# Fitting a minibinder to a Pseudomonas SH3 domain-containing protein

The site on this SH3 domain-containing protein from Pseudomonas aeruginosa posed a problem of mixed chemistry. Tryptophans and tyrosines shared the surface with acidic loops, aliphatic side chains and exposed backbone, so a binder had to cover the nonpolar parts without stranding polar groups away from water. All structures and outcomes here were predicted computationally, and none was tested by experiment.

Target sequence: MGGFFVSPASLRQAAFVTKDENRWSMLESKAGIRDPAGIACQESFPMMYLVIRAHRSEYPLPIAFDKGAPLSVGERYEGPEGWAGWYFCTTPGQQGGWVPEQLIERINADSGVARERYTARELEVEAGEEVEGLRRLNGWIWCRRKPEGDSGWVPEDHLAPR

Starting binder sequence: SREELMERAKRIGNDALDQARRELEEEGIPLSRENMRERFRELLAEADLPEELARRPFPPGAPFREPYLRRRAEERQQ

Predicted complex (target, then binder):
């Protein structure tokens, strides 16, 4: 109940917010295993992770799209960082960004359709934080901060399972 | 191998977390999230985390194509 006594408009728009923050782990494990950003929870998740190396994001406008969005599919990432399975894509109205190959239903070499909702938003974390992981794609983990914290991709190399 | 590096990093991280808890308890400092984070970071700074895991990540949110990122990566190695 604490910090949820904000403006009436915020309360109405957050009607889906759980009312008991002191029991967050139990409530978040029951129903609605999907993150508010629409990223589906993977089998064997959720898992708790300890951040062992900080992660910062420099990119304020990550690509984001819904299932069925048209994608122009560009090159595969082959940089020395070793992230396999990422393709540079564009979709109308956005600069473009990196998309896991699993989420691309190819039409031809240069185009595809989004298999599901996705965003490349990253989560900024500090060493020593604990975050909940919901899904792993190609070396990155979709994490969320508890309770009702923000969400985003974090490199798996920066995380240790608890 | 990368798998071996990840296992070592997990062990180092978990050990530091356990040590942080023990030190705070012995010193009579509350086990708040903030106190644990600070002690954990101090212990990690002394630990021998594999340097191979310290690389700067590129993709997901980057709005840049591969040639630009590859150039950036090469510049970081100098």
């Amino acid at each position: 109940m604490g910090g949820f006594f904000v403006s009436p408009a915020s309360l109405r728009q957050a009607a889906f917010v759980t009312k008991d923050e002191n029991r967050w782990s139990m409530l978040e494990s029951k129903a609605g295993i999907r993150d508010p950003a629409g990223i589906a929870c993977q089998e064997s998740f959720p898992m708790m992770y300890l951040v062992i190396r900080a992660h910062r994001s420099e990119y304020p406008l990550p690509i984001a799209f819904d299932k069925g969005a048209p994608l122009s599919v560009g090159e595969r990432y082959e940089g020395p960082e070793g992230w396999a399975g990422w393709y540079f894509c564009t979709t109308p109205g956005q600069q473009g960004g990196w998309v896991p190959e699993q989420l691309i239903e190819r039409i031809n070499a240069d185009s595809g359709v989004a298999r599901e909702r996705y965003t490349a938003r990253e989560l900024e974390v500090e060493a020593g934080e604990e975050v909940e992981g919901l899904r792993r794609l190609n070396g990155w983990i979709w994490c969320r901060r508890k309770p009702e914290g923000d969400s985003g991709w974090v490199p798996e190399d920066h995380l240790a399972p608890r | 191998s990368r798998e071996e590096l990840m296992e070592r990093a997990k062990r180092i991280g978990n050990d530091a977390l356990d040590q942080a808890r023990r030190e705070l308890e012995e010193e009579g400092i509350p086990l708040s999230r903030e106190n644990m984070r600070e002690r954990f970071r101090e212990l990690l700074a002394e630990a021998d985390l594999p340097e191979e895991l310290a690389r700067r990540p590129f993709p997901p949110g980057a709005p840049f194509r591969e040639p630009y990122l590859r150039r950036r990566a090469e510049e970081r190695q100098q």

The 78-residue binder laid its first helix along the target's C-terminal stretch, from Glu156 to Arg162, and its second against target Leu50, Ile52 and Ala127 to Glu129. A long, proline-rich loop then crossed the target's aromatic residues and led into a third helix. Each design below made one edit to the running best and was compared with it.

## F64A

Binder Phe64, at the end of the long loop, lay against target Tyr59 and hydrogen-bonded through its backbone to target Trp98. Cutting it back to alanine was predicted to strengthen binding, and this design became the running best.

The binder shifted, bringing Ala64 against target Phe88. Binder Pro63 took over the backbone bond to Trp98, and binder Asn14 gained a hydrogen bond to target Arg162. A few contacts elsewhere were lost, but removing the ring probably let the loop settle more comfortably.

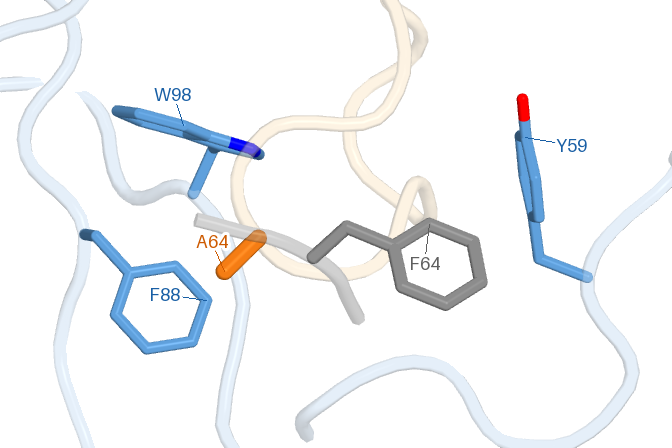
F64A beside target Tyr59, Phe88 and Trp98, with the old side chain in gray, the new one in orange and target residues in blue. In every panel, a dashed line is a polar contact in that particular model; the text follows the consensus of the predictions, so the two can differ.

## G61Y

The backbone of binder Gly61 hydrogen-bonded to target Ala120 and Glu122. With tyrosine at this loop position, the design ranked far worse and was dropped.

The binder could no longer be placed reliably on the target. Glycine allows a close approach and backbone angles that other residues resist, and a large ring plausibly interfered with either.

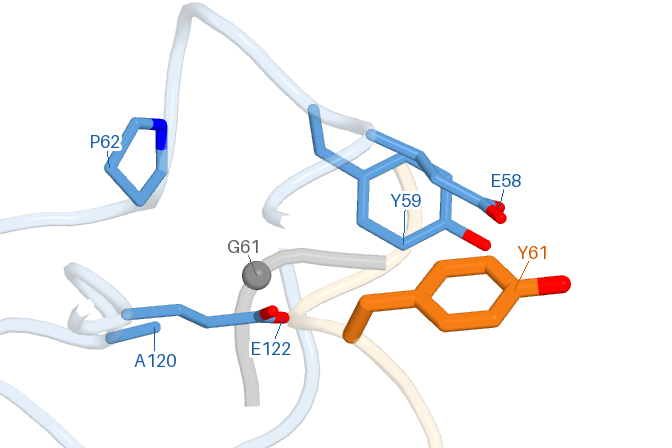
G61Y laid onto the earlier design's pose, near target Tyr59, Ala120 and Glu122.

## P59H

Histidine replaced binder Pro59, a loop residue that only grazed target Trp98, Glu122 and Trp140. Predicted binding was essentially unchanged, so proline stayed.

In a shifted pose, His59 hydrogen-bonded to the backbone of target Ala120 and met Glu122, Trp140 and Trp153. However, binder Leu49 and Pro50 let go of target Arg53, which may have cancelled the gain.

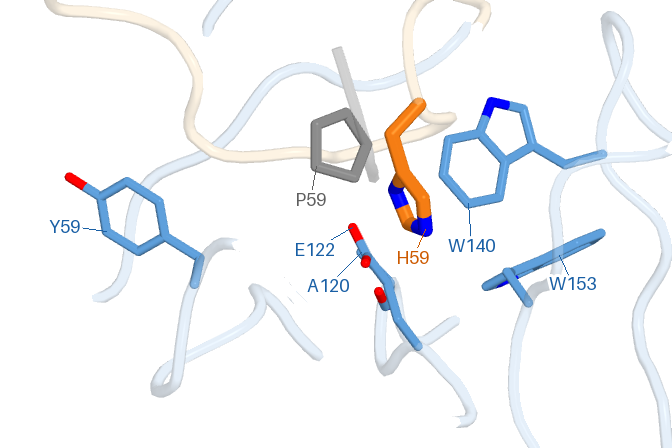
P59H with target Ala120, Glu122, Trp140 and Trp153.

## A9M

Binder Ala9, in the first helix, was just within reach of target Ile52 and Ala160. The calculation had no real preference for methionine there, and the edit was not kept.

The longer side chain reached target Ile52, Asp157, Leu159 and Ala160, but the binder moved, losing the salt bridge from its Arg2 to Asp157 and loop contacts with target Arg53. New packing seemed to come at the price of old.

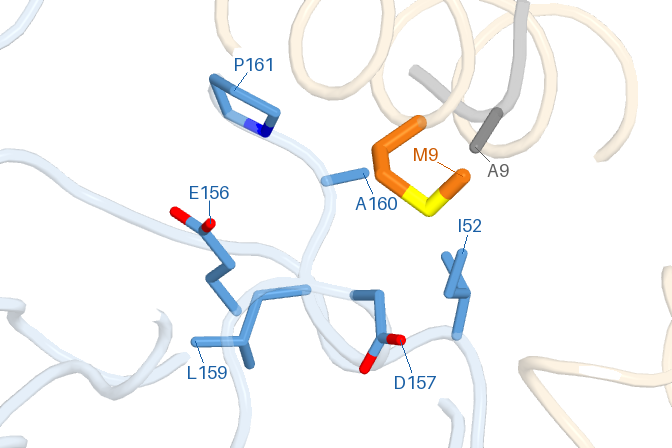
A9M with target Ile52, Asp157, Leu159 and Ala160.

## R37E

In the second helix, binder Arg37 rested against target Gly128. Reversing its charge with glutamate was predicted to destabilize the complex severely, so arginine was retained.

No trustworthy arrangement of the complex emerged. Gly128 is followed by Glu129 and Glu130 in the target, which made repulsion between carboxylates a likely cause.

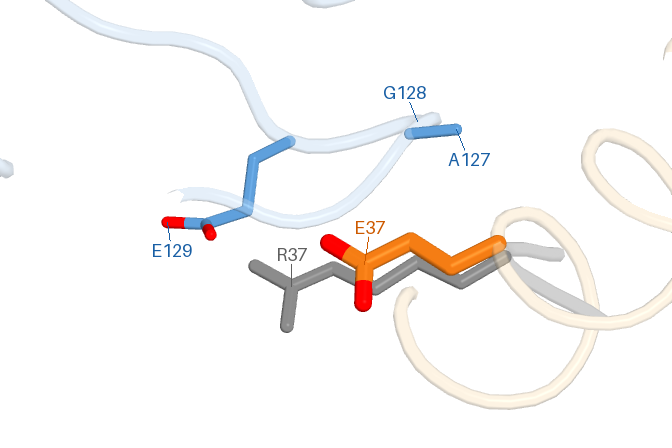
R37E beside target Ala127, Gly128 and Glu129.

## P57Y

Binder Pro57, in the loop, nestled against target Trp83, Trp140 and Pro155. The tyrosine variant was expected to be a much weaker binder and was set aside.

Its position on the target was too uncertain to interpret. Proline restrains the backbone and offers a compact ring that sits well on tryptophan, and tyrosine presumably could not reproduce that fit.

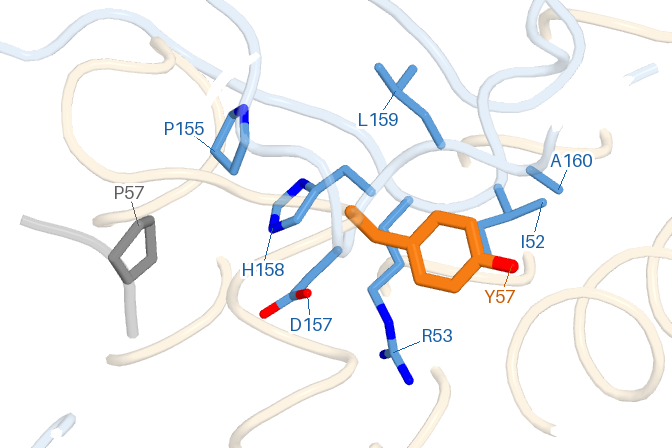
P57Y superimposed on the earlier design's pose, near target Ile52, Arg53, Pro155 and Asp157.

## A64Y

Binder Ala64, which touched target Phe88, was next changed to tyrosine. The calculation disfavored this edit, and alanine remained.

Tyr64 behaved much as the original phenylalanine had, returning to target Tyr59 and reclaiming the backbone bond to Trp98 from binder Pro63. The bond from binder Asn14 to target Arg162 disappeared too. Both aromatic residues thus appeared to hold the binder in a less favorable pose than alanine allowed.

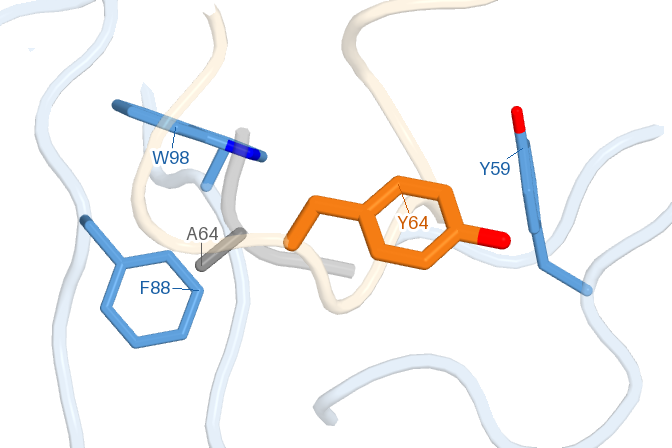
A64Y with target Tyr59, Phe88 and Trp98.

## P63L

Binder Pro63 leaned on target Tyr59 while its backbone bonded to target Trp98. Leucine at this loop position ranked about level with the running best and was not adopted.

Leu63 kept the hydrogen bond and moved onto target Tyr77, while the shift cost binder Pro57 and Pro60 some tryptophan contacts. This looked like an even exchange of nonpolar surfaces.

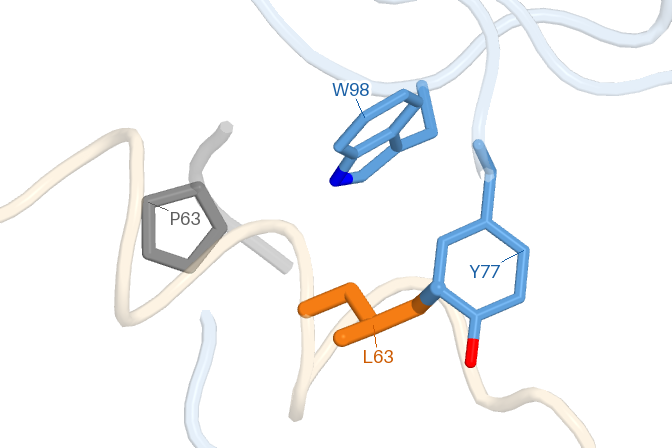
P63L with target Tyr77 and Trp98, the old binder laid onto the new pose.

## F40T

Binder Phe40, in the second helix, covered target Leu50, Ala127 and Gly128. Substituting threonine was predicted to stabilize the complex, and the edit was carried forward with F64A.

Thr40 still touched Leu50. As the pose adjusted, binder Leu44 reached target Ala127 and binder Leu17 reached target Arg162, although hydrogen bonds from binder Asn14 and Pro50 were lost. The smaller side chain may have let its neighbors sit closer to the target.

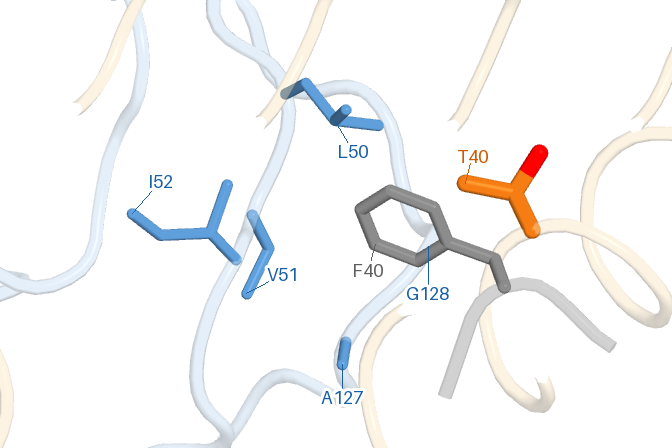
F40T with target Leu50, Ile52, Ala127 and Gly128.

## R71I

Binder Arg71, in the third helix, had no lasting contact with the target. Changing it to isoleucine made no appreciable difference to predicted binding, and the running best stood.

Ile71 did not engage the target either, which probably explained the indifference. An added contact between binder Phe58 and target Trp83 brought no evident benefit.

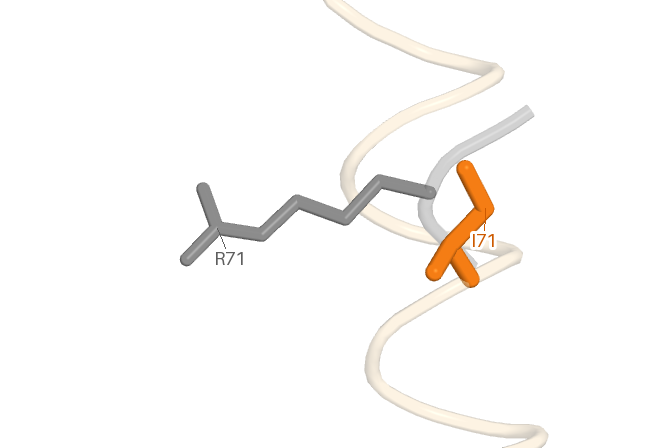
R71I with the old binder laid onto the new pose and no target residue close enough to draw.

## R41F

Phenylalanine replaced binder Arg41, which lay against target Ala127 from the second helix. The edit was strongly disfavored by the calculation and discarded.

There was no dependable model of the bound state to inspect. A rigid, neutral ring may have been a poor substitute for a flexible cation beside exposed backbone and nearby glutamates.

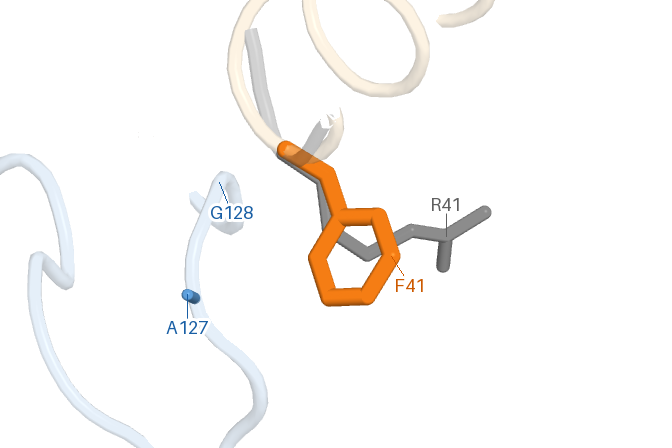
R41F beside target Ala127 and Gly128.

## F58P

Binder Phe58, in the loop, touched target Tyr77 and also hydrogen-bonded to it through the backbone. A proline here left the ranking about where it was, so phenylalanine stayed.

Pro58 contacted target Tyr77, Trp83 and Trp86, with a backbone bond to Trp140. Losses elsewhere, including binder Met6 from target Glu156 and binder Pro57 from target Pro155, may have offset these additions.

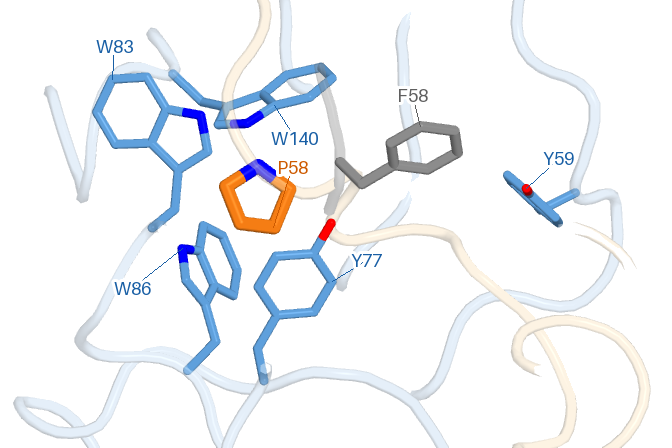
F58P among target Tyr77, Trp83, Trp86 and Trp140.

## K10S

Binder Lys10 extended from the first helix onto target Pro161. With serine in its place, the design was expected to be a stronger binder, and K10S joined F64A+F40T in the running best.

Ser10 itself only brushed target Ala160 and Pro161. The gains lay elsewhere: binder Asn14 hydrogen-bonded to the Pro161 backbone, while binder Leu49 met target Ile52 and made a backbone bond to target Arg53. Removing the long lysine probably made room for this seating.

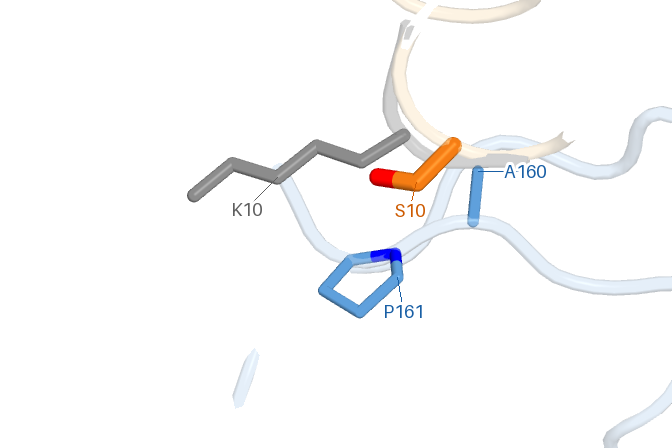
K10S beside target Ala160 and Pro161.

## F58P in the K10S background

In the new running best, binder Phe58 lay against target Tyr77, Trp83 and Trp86. Proline was tried again, and this time it was predicted to weaken binding greatly and was rejected.

Pro58 made the same local contacts as before, and binder Met6 again left target Glu156. Now, though, the hydrogen bonds that binder Asn14 and Leu49 had gained with K10S were also lost. The constrained loop may have been incompatible with the new seating, so the earlier neutral result did not transfer.

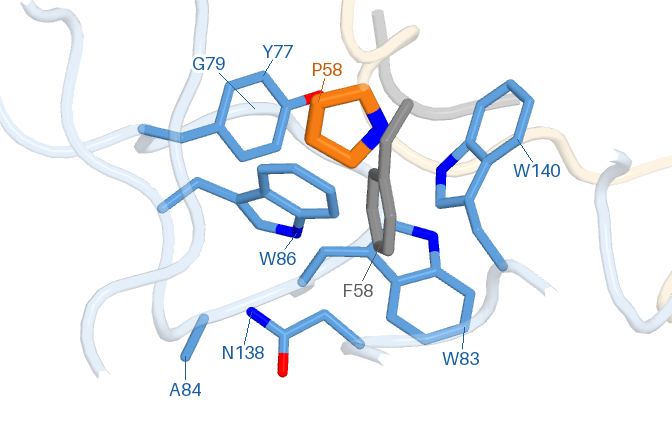
F58P with target Tyr77, Trp83, Trp86, Asn138 and Trp140.

## F58H

Binder Phe58, still among target Tyr77, Trp83 and Trp86, was then changed to histidine. The two designs ranked about equally, and phenylalanine was kept.

His58 held only Tyr77, but salt bridges formed from binder Arg37 to target Glu129 and from binder Arg56 to target Glu122. These may have compensated for the reduced packing of a smaller, more polar ring.

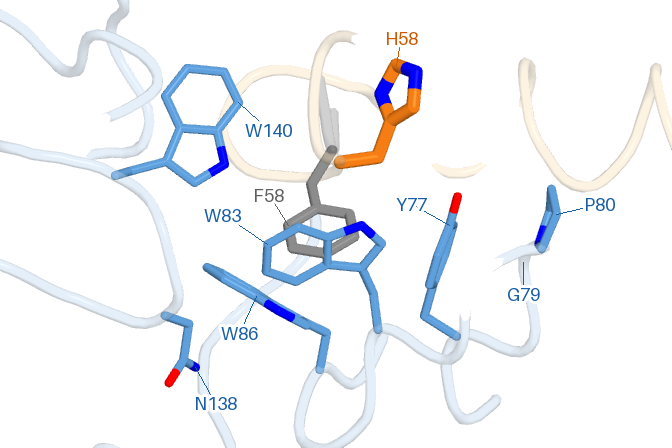
F58H near target Tyr77, Trp83, Trp86 and Trp140.

## L44K

Binder Leu44, in the second helix, sat against target Ile52 and Ala127. Lysine at this position ranked far below the running best and went no further.

The prediction failed to settle on a credible binding mode. Most likely the edit put a charge against nonpolar surface, where it would have had to shed water with little in return.

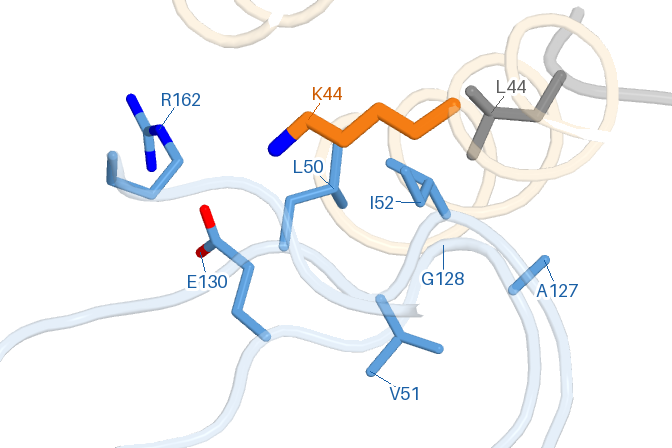
L44K laid onto the earlier design's pose, near target Leu50, Ile52 and Ala127.

## P57A

Alanine replaced binder Pro57, which at this stage touched target Trp140 and Pro155. A large loss of binding was predicted, and proline stayed.

As with tyrosine, the binder could not be positioned with any certainty. Since a small and a large replacement both fared badly, crowding alone was an unlikely explanation. The proline's shape and backbone restraint seemed to be what mattered.

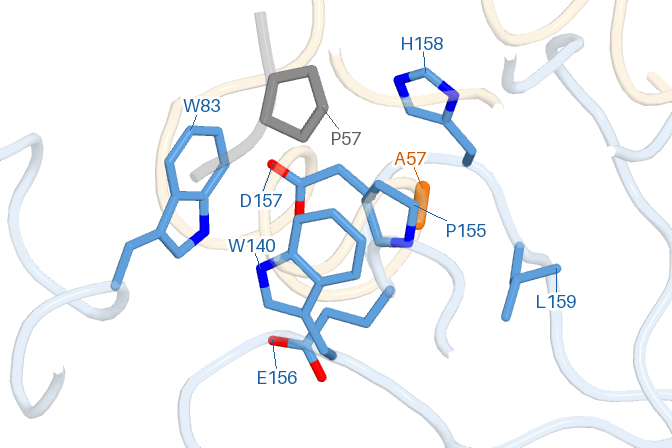
P57A superimposed on the earlier design's pose, near target Trp83, Trp140 and Pro155.

## R71L

Binder Arg71, still without a persistent partner on the target, was changed to leucine. The calculation neither favored nor disfavored the edit, and it was not carried forward.

Leu71 stayed clear of the interface, although binder Arg56 picked up a contact with target Tyr59. Together with the isoleucine result, this suggested that position 71 contributed little.

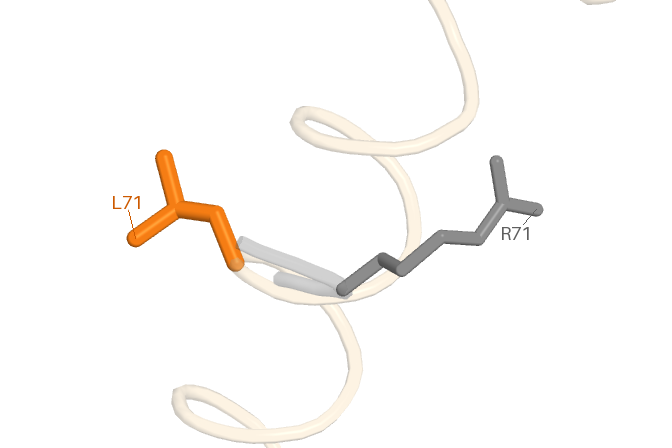
R71L with the old binder laid onto the new pose and no target residue near enough to show.

## F64A+F40T+K10S

The best design overall carried F64A+F40T+K10S. It ranked far better than the starting binder, and its interface was predicted with confidence.

Final binder sequence: SREELMERASRIGNDALDQARRELEEEGIPLSRENMRERTRELLAEADLPEELARRPFPPGAPAREPYLRRRAEERQQ

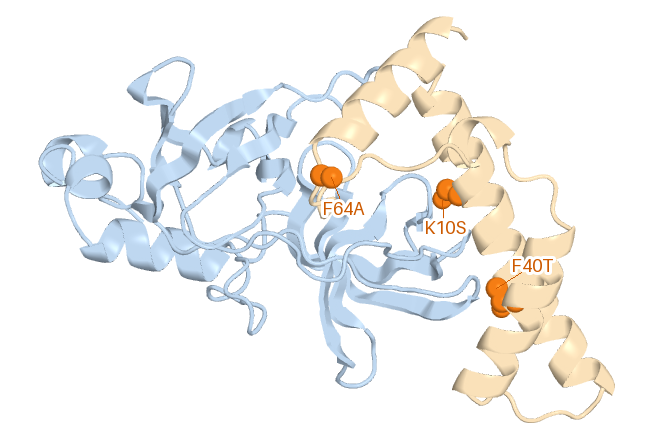
The whole final complex, with the target in pale blue, the binder in pale orange and the side chains that differ from the start as orange spheres.

## What this target wanted from a binder

The predictions favored a proline-rich loop spread over the target's aromatic residues. Binder position 57 called for proline against target Trp140 and Pro155, and position 61 for glycine, its backbone bonded to target Glu122. Position 58, by target Tyr77, Trp83 and Trp86, accepted phenylalanine or histidine, whereas proline was tolerated only before K10S. Binder positions 9, 59, 63 and 71 were indifferent to the replacements tried.

On the binder's second helix, the calculation preferred nonpolar Leu44 against target Ile52 and Ala127, and the flexible, positive Arg37 and Arg41 beside target Ala127 to Glu129. It argued strongly against an acid at 37, an aromatic ring at 41 and lysine at 44.

Small side chains were favored at binder positions 10, 40 and 64, where serine, threonine and alanine apparently let surrounding residues fit better. The predictions favored avoiding bulk at these positions and judging each side chain by its effect on the whole interface, since extra local contacts often came with losses elsewhere.